# A Nanobody on the Sheet Edge and Helix of ThiS: Following the Side Chains

Let's begin with the surface the binder covers. It is a continuous patch on a small protein: a strand carrying two arginines and an isoleucine, a flexible stretch leading to a glutamate, and a helix face showing aspartate, glutamate, serine and leucine. So the binder meets both charges and greasy spots.

The target is the bacterial thiamine biosynthesis protein ThiS, a small sulfur carrier. Every structure and every outcome in this talk is computed, not measured.

The target sequence: MAQETSGELKLTVNGEMRRIAAGATIADLVESLGLNPQKVAVEHNAEIAPRSTLADVALADGDVLEIVHFVGGG

The binder is a nanobody, and this is its starting sequence: QVQLQESGGGLVQAGGSLRLSCAGSGRSLSDFLVAWFRQAPGKEREFVSSIGPLRNRPVYRDSVKGRFTIARDNAANAVYLQMNSLKPEDTAVYYCAAYFLAEGSDYWGQGTQVTVSS

Backbone model:
Amino acid sequence: MAQETSGELKLTVNGEMRRIAAGATIADLVESLGLNPQKVAVEHNAEIAPRSTLADVALADGDVLEIVHFVGGG
Amino acid sequence: QVQLQESGGGLVQAGGSLRLSCAGSGRSLSDFLVAWFRQAPGKEREFVSSIGPLRNRPVYRDSVKGRFTIARDNAANAVYLQMNSLKPEDTAVYYCAAYFLAEGSDYWGQGTQVTVSS
Repeated sequence: MAQETSGELKLTVNGEMRRIAAGATIADLVESLGLNPQKVAVEHNAEIAPRSTLADVALADGDVLEIVHFVGGG
Repeated sequence: QVQLQESGGGLVQAGGSLRLSCAGSGRSLSDFLVAWFRQAPGKEREFVSSIGPLRNRPVYRDSVKGRFTIARDNAANAVYLQMNSLKPEDTAVYYCAAYFLAEGSDYWGQGTQVTVSS
């Protein structure tokens, strides 16, 4: 399998494939979903990503994210 | 849906500057992550820079940091890439892309040629 970089990342987000520009962080991804990074819980490749780190963690091609948005009690 | 149109490309001597524009129509770009990519002949398309939605967080590939600046102008519905200290290796077709992942949507412009002569 050839290793190619197109400048896009292919991610699995809540079980669905999504594309985003290379260089995006988890916080950028959350905002691109229309969500508030302060009101989500994120698993990044099966590990909890603490909310305080989301803006500092770059996404990589093939990353798997599970994102849960908290509603109501805030 | 949004339509994207790049402009501002051209021929410039090494050390020179250009400003690329990515103008959106049909929909506001304010909610989109907007990115610039480039592709030189015979090479893979590569990421150059992006600006995030909401907080307008810029990201740059390492080779352009300090030389390129990305900015968003929501009133003009446009994103700009200011390119300074251009080098022959910056020669490429530059593409603008806009991403809105809530809808699984990505949109691309047709590209603008940048040629940096030594």

In the starting model, the third loop (CDR3) does much of the work. Binder Tyr99 hydrogen-bonds to target Glu8 and lies against Arg19, Ile20 and Ala21. Binder Leu101 reaches Arg18, Ile20 and the helix residues Leu29, Ser32 and Leu33. From CDR2, binder Arg55 forms a salt bridge with target Glu31, while framework residues Phe37 and Phe47 cover the stretch around target Gly7.

## P53A + D106N

Given P53A + D106N, the mutant is expected to surpass the parent sequence in binding the target. Both replacements carry forward. In CDR2, Pro53 rests on target Glu31, and Ala53 only grazes it. In CDR3, Asp106 pairs with target Arg19 but sits near the like-charged Glu8; Asn106 gives up that salt bridge and lightly touches Glu8. Nearby, the backbone of Leu54 gains a hydrogen bond to Glu31. Easing the repulsion at Glu8 may help, but the two replacements arrive together, so neither earns the credit alone.

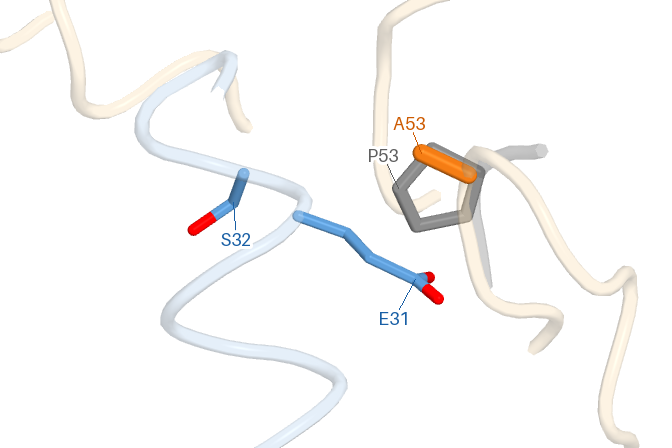
Close-up of P53A, with the old side chain in gray, the new one in orange, and target residues Glu31 and Ser32 in blue. In every panel, a dashed line is a polar contact in that particular model; a bond that most other predictions lack is treated as absent in the text.

## R55K + V59I

As for the target, the R55K + V59I mutant is predicted to be a worse binder than the parent sequence, which stays in place. Both positions are in CDR2. Arg55 lies against target Glu31, whereas Lys55 hardly meets it. Ile59 keeps Val59's place against target Gly23. Over in CDR3, Leu101 loses its packing on Arg18. Lysine is also positively charged, so charge alone is probably not enough at position 55, though the pair leaves the blame shared.

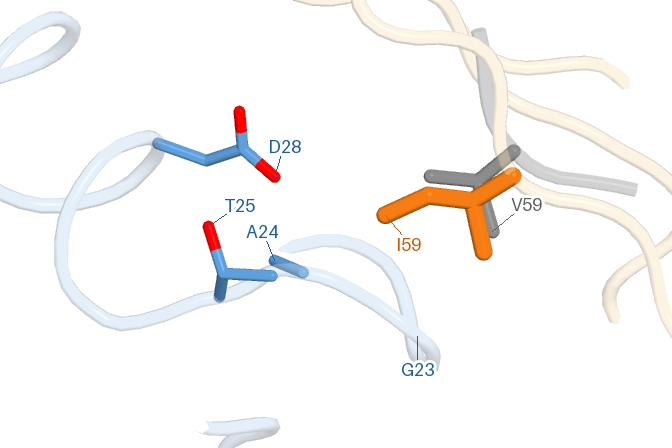
Close-up of V59I, with target residues Gly23, Ala24, Thr25 and Asp28.

## L101G

What is modeled here is L101G, alone, and it appears to enhance binding to the target. Gly101 joins the parent sequence. That may surprise you, because Leu101 has a rich set of contacts: Arg18, Ile20, Ser32 and Leu33 on the target, with backbone hydrogen bonds besides. Gly101 keeps no steady contact, and neighboring Ala102 loses its own to Ser32 and Leu33. In return, Phe100 settles on Arg18, and framework Phe47 gains a backbone hydrogen bond to Ser6 and packing on Gly7. Perhaps the smaller residue gives its neighbors room; the contact list by itself does not explain the gain.

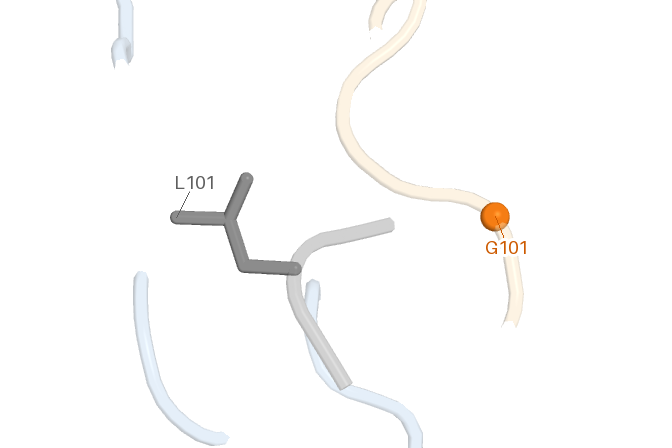
Close-up of L101G, with the old binder laid onto the new pose and no target residue close enough to be drawn.

## Y99E + N106S

With Y99E + N106S, the binder likely ranks far below the parent sequence, which is kept. Tyr99, in CDR3, hydrogen-bonds to target Glu8 and covers Arg19, Ile20 and Ala21; Asn106 lightly touches Glu8 and Arg19. For the mutant, the model cannot settle on a reliable placement, so no new contacts can be read. A plausible reason is that Glu99 swaps an aromatic ring for a negative charge beside target Glu8. The part played by Ser106 remains unknown.

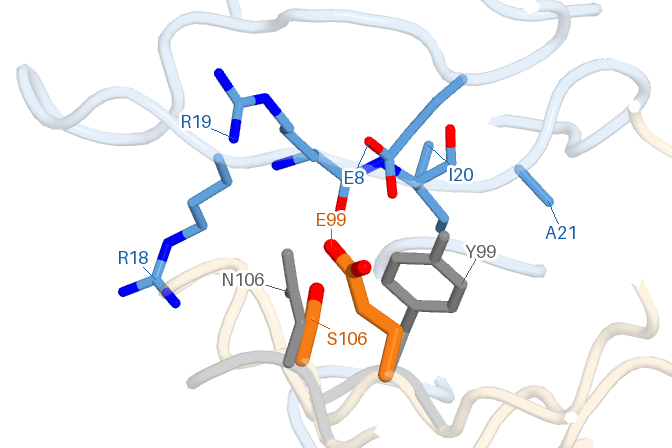
Close-up of Y99E and N106S, with the mutant laid onto the earlier design's pose and target residues Glu8, Arg18, Arg19, Ile20 and Ala21.

## A53R

Given A53R, the mutant is expected to fall far short of the parent sequence in binding the target, so Ala53 stays. On paper, an arginine facing target Glu31 looks attractive. In the model, Arg53 makes less contact with Glu31 than Ala53 does, and Phe100 in CDR3 loses its packing on Arg18, Arg19 and Ile20. A new backbone hydrogen bond from Gly101 to Ser32 does not make up for it. The likely trouble is size: a long side chain where a small one fits.

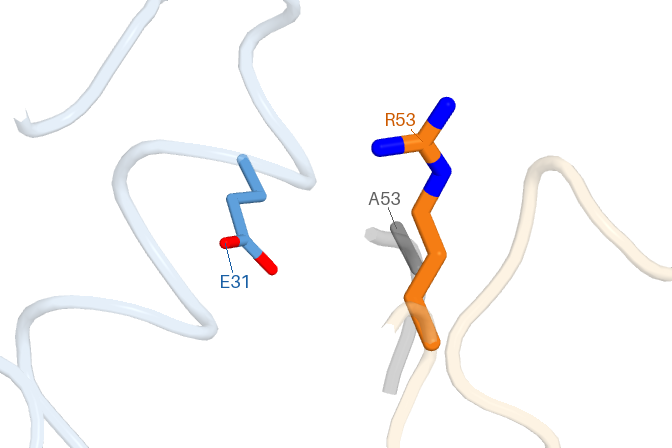
Close-up of A53R, with target residue Glu31.

## R55E + F100N

For the target, the R55E + F100N mutant is predicted to be a much worse binder than the parent sequence, and it is set aside. Arg55 bridges target Asp28 and Glu31; Glu55 still lies against Glu31, but with matching charge. In CDR3, Phe100 spreads over Arg18, Arg19, Ile20, Leu29, Ser32 and Leu33, while Asn100 barely reaches Ser32. Repulsion at position 55 probably contributes, yet this pair cannot tell us how the damage divides.

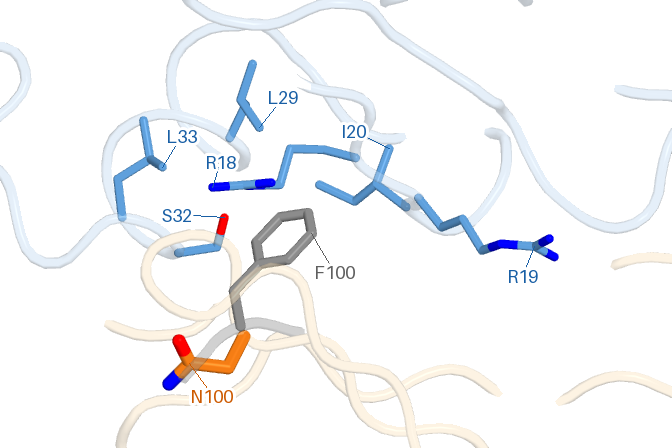
Close-up of F100N, with target residues Arg18, Arg19, Ile20, Leu29, Ser32 and Leu33.

## R57T + F100Y

What is modeled now is R57T + F100Y, and it appears to impair binding to the target severely. The parent sequence holds. In CDR2, the side chain of Arg57 hydrogen-bonds to the backbone of target Gly23 and forms a salt bridge with Asp28; Thr57 has no lasting contact. Tyr100 keeps only Ser32 from Phe100's broad footprint. Arg55 also loses its salt bridges to Asp28 and Glu31. Threonine's lack of charge may matter here, but with two replacements that stays a suggestion.

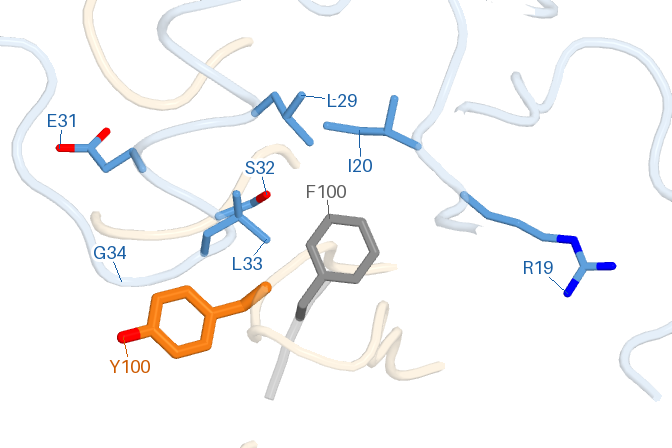
Close-up of F100Y, with target residues Arg19, Ile20, Leu29, Glu31, Ser32, Leu33 and Gly34.

## G52S + E103D

With G52S + E103D, the binder likely ranks above the parent sequence, and both replacements are carried forward. In CDR2, Gly52 only brushes target Asp28, while Ser52 rests against it. In CDR3, Glu103 has a faint touch on Arg18 that Asp103 loses, and Phe100 no longer packs on Arg19. A small polar side chain beside Asp28 is a reasonable source of the gain, though nothing here separates it from E103D.

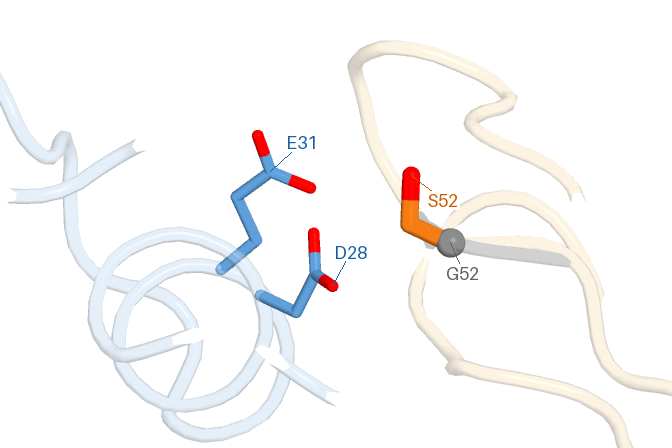
Close-up of G52S, with target residues Asp28 and Glu31.

## R57Q + Y99M

Given R57Q + Y99M, the mutant is expected to fall far short of the parent sequence in binding the target. Nothing is carried forward. The parent has Arg57 on Gly23 and Asp28, and Tyr99 on Glu8, Arg19, Ile20 and Ala21. The mutant's placement is too uncertain to read. Glutamine has no charge to offer Asp28, and methionine has neither ring nor hydroxyl; either loss could hurt, and the pair does not say which dominates.

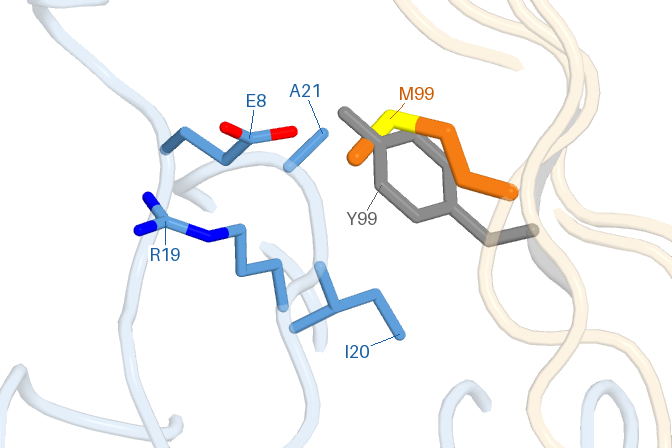
Close-up of Y99M, with the mutant laid onto the earlier design's pose and target residues Glu8, Arg19, Ile20 and Ala21.

## A53P

Against this target, the A53P mutant is predicted to be a worse binder than the parent sequence, which keeps Ala53. This puts back the starting residue, now by itself. Pro53 still rests on target Glu31, and Phe100 even gains Arg19, but neighboring Ser52 loses its contact with Asp28. Proline stiffens the backbone, which may disturb that neighbor.

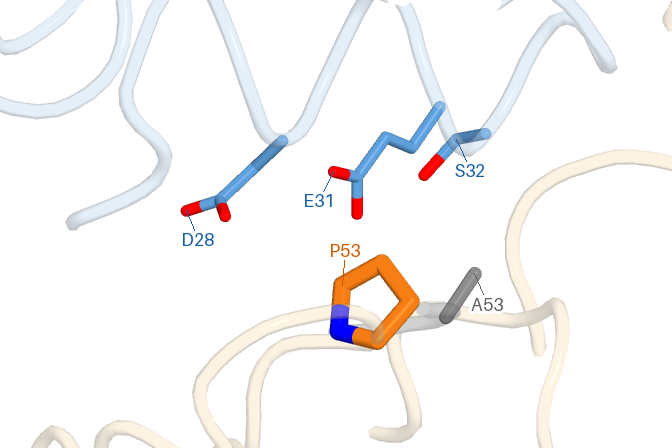
Close-up of A53P, with target residues Asp28, Glu31 and Ser32.

## Y99W + G104Y

What is modeled is Y99W + G104Y, and it appears to impair binding to the target severely. The parent sequence stands. Tyr99 has its familiar hydrogen bond to Glu8 and its packing on the strand; Gly104 scarcely touches Arg18. Once more, no dependable pose emerges. Tryptophan is aromatic but bulkier and lacks tyrosine's hydroxyl, so a ring alone may not suffice. Tyr104 adds bulk of its own, and its share is unresolved.

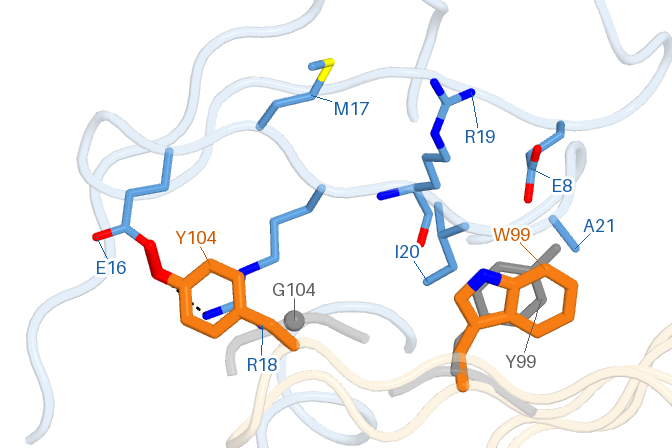
Close-up of Y99W and G104Y, with target residues Glu8, Glu16, Met17, Arg18, Arg19, Ile20 and Ala21.

## F100Y

With F100Y alone, the binder likely ranks alongside the parent sequence, which is retained. Tyr100 gives up Phe100's packing on Arg18, Ile20, Leu29 and Leu33 and only skims Ser32. Meanwhile, the backbones of Gly101 and Ala102 gain hydrogen bonds to Arg18, and Gly101 gains another to Ser32. These gains may offset the loss. The result also shifts suspicion for the earlier R57T + F100Y failure toward Thr57, although the parent has changed since.

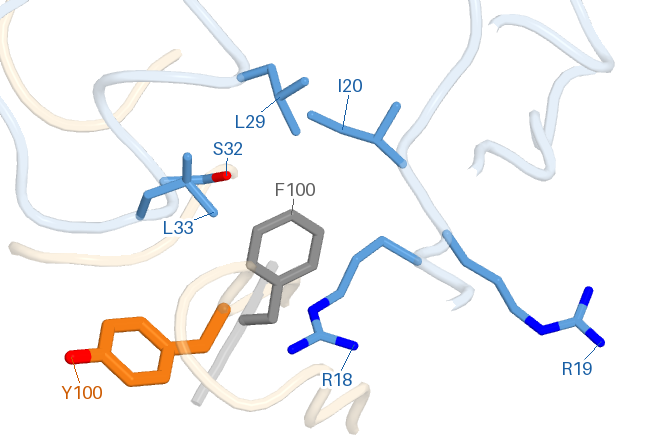
Close-up of F100Y, with target residues Arg18, Arg19, Ile20, Leu29, Ser32 and Leu33.

## R57N + G101R

Given R57N + G101R, the mutant is expected to fall far short of the parent sequence in binding the target, and it is dropped. Arg57 holds Gly23 and Asp28; Gly101 lightly touches Arg18. The mutant has no trustworthy placement. Asparagine cannot replace arginine's charge, which may be part of the problem, but Arg101 enters at the same time.

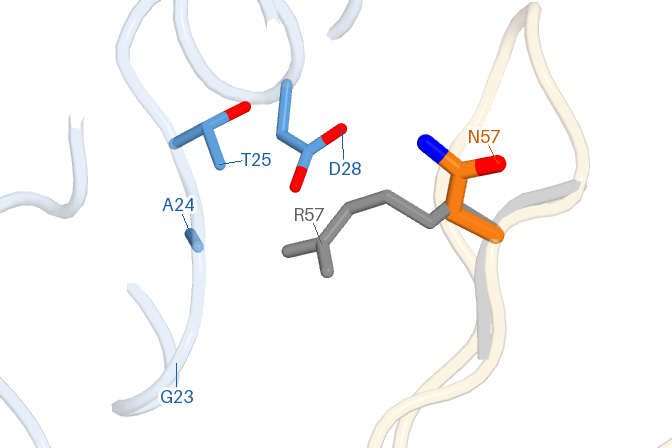
Close-up of R57N, with the mutant laid onto the earlier design's pose and target residues Gly23, Ala24, Thr25 and Asp28.

## L33Y + L54H

On this target, the L33Y + L54H mutant is predicted to be as good a binder as the parent sequence, which remains. In CDR1, Leu33 touches only Ile20, while Tyr33 also reaches Ala21, Ala24 and Asp28. In CDR2, His54 keeps its packing on Glu31 but loses the backbone hydrogen bond. Phe37, Phe47 and Phe100 each give up a contact as well. Gains and losses plausibly cancel.

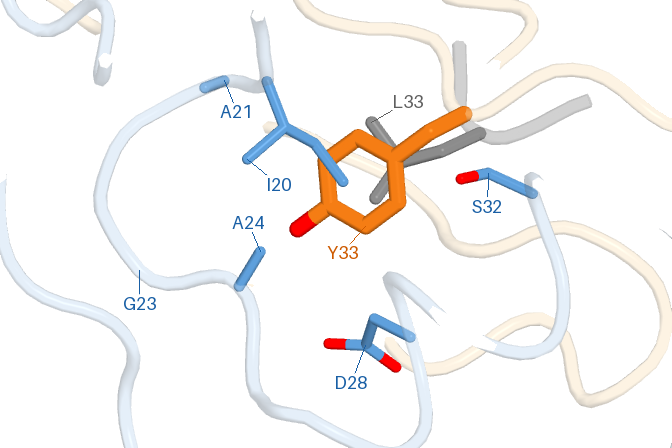
Close-up of L33Y, with target residues Ile20, Ala21, Gly23, Ala24, Asp28 and Ser32.

## R57H + V59Q

What is modeled is R57H + V59Q, and it appears to impair binding to the target. The parent sequence continues. His57 loses the contacts with Gly23 and Asp28, while Gln59 still rests on Gly23, as Val59 does. Framework Arg45 gains a salt bridge with Glu8 but leaves Thr5 and Ser6. Histidine is a weaker positive charge than arginine, a likely though unisolated factor.

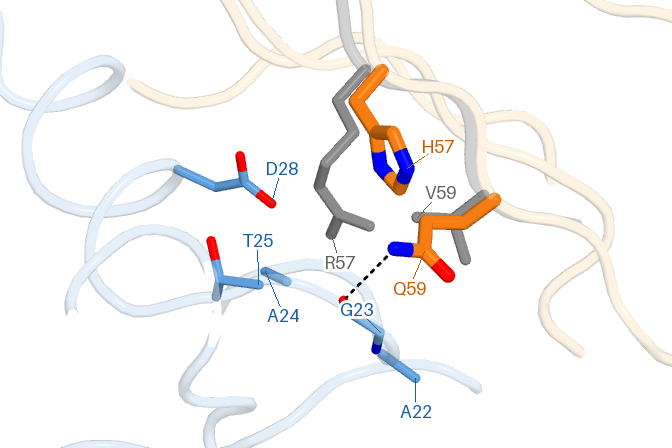
Close-up of R57H and V59Q, with target residues Ala22, Gly23, Ala24, Thr25 and Asp28.

## S50T + R57I

With S50T + R57I, the binder likely ranks far below the parent sequence, so neither replacement is kept. Thr50 brushes Ala21 and Ala22, where Ser50 has no steady contact. Ile57 holds nothing, and framework Arg45 again leaves Thr5 and Ser6. An uncharged, greasy side chain cannot form Arg57's salt bridge with Asp28, which probably counts against it.

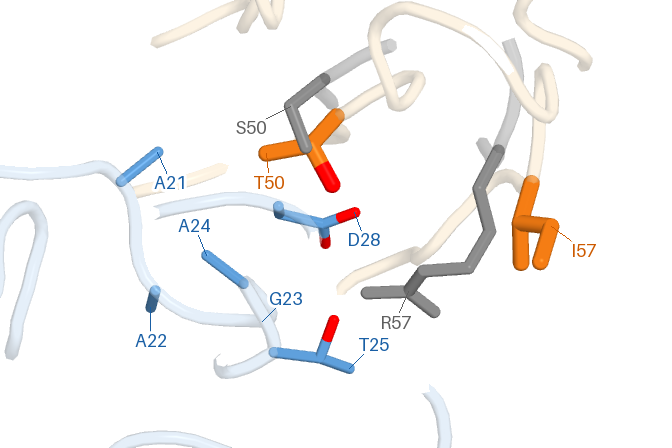
Close-up of R57I and S50T, with target residues Ala21, Ala22, Gly23, Ala24, Thr25 and Asp28.

## The Best Design

The overall best is the parent sequence as it now stands: the start plus P53A, D106N, L101G, G52S and E103D. It is predicted to bind far better than the start, with a confidently modeled interface.

The final sequence: QVQLQESGGGLVQAGGSLRLSCAGSGRSLSDFLVAWFRQAPGKEREFVSSISALRNRPVYRDSVKGRFTIARDNAANAVYLQMNSLKPEDTAVYYCAAYFGADGSNYWGQGTQVTVSS

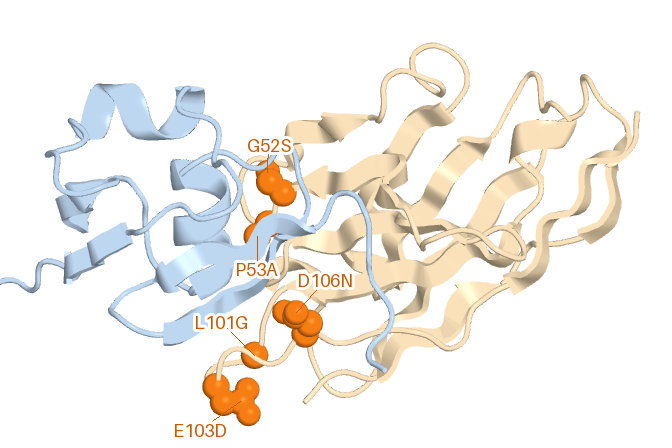
The whole final complex, with the target in pale blue, the binder in pale orange, and the side chains that differ from the start as orange spheres.

## What This Target Wants from a Binder

The predictions favor tyrosine at binder position 99, against target Glu8, Arg19, Ile20 and Ala21. Glutamate, methionine and tryptophan all accompany large losses, though always with a second replacement.

They favor arginine at 57, for Gly23 and Asp28. Thr, Gln, Asn, His and Ile all come with losses, again never alone. Arginine also looks best at 55, facing Asp28 and Glu31; lysine and glutamate both appear in weaker pairs.

Position 53 wants something small: alanine is predicted to beat both arginine and proline in single replacements. Glycine at 101 is favored over leucine, while arginine there appears only in a failed pair. Position 100 accepts phenylalanine or tyrosine about equally; asparagine is doubtful. Serine at 52 and asparagine at 106 belong to improved pairs, so their individual value is unproven.

Above all, avoid negative charge facing Glu8 or Glu31, and avoid bulk at 53. And don't simply count contacts: L101G loses many and is still predicted to improve binding.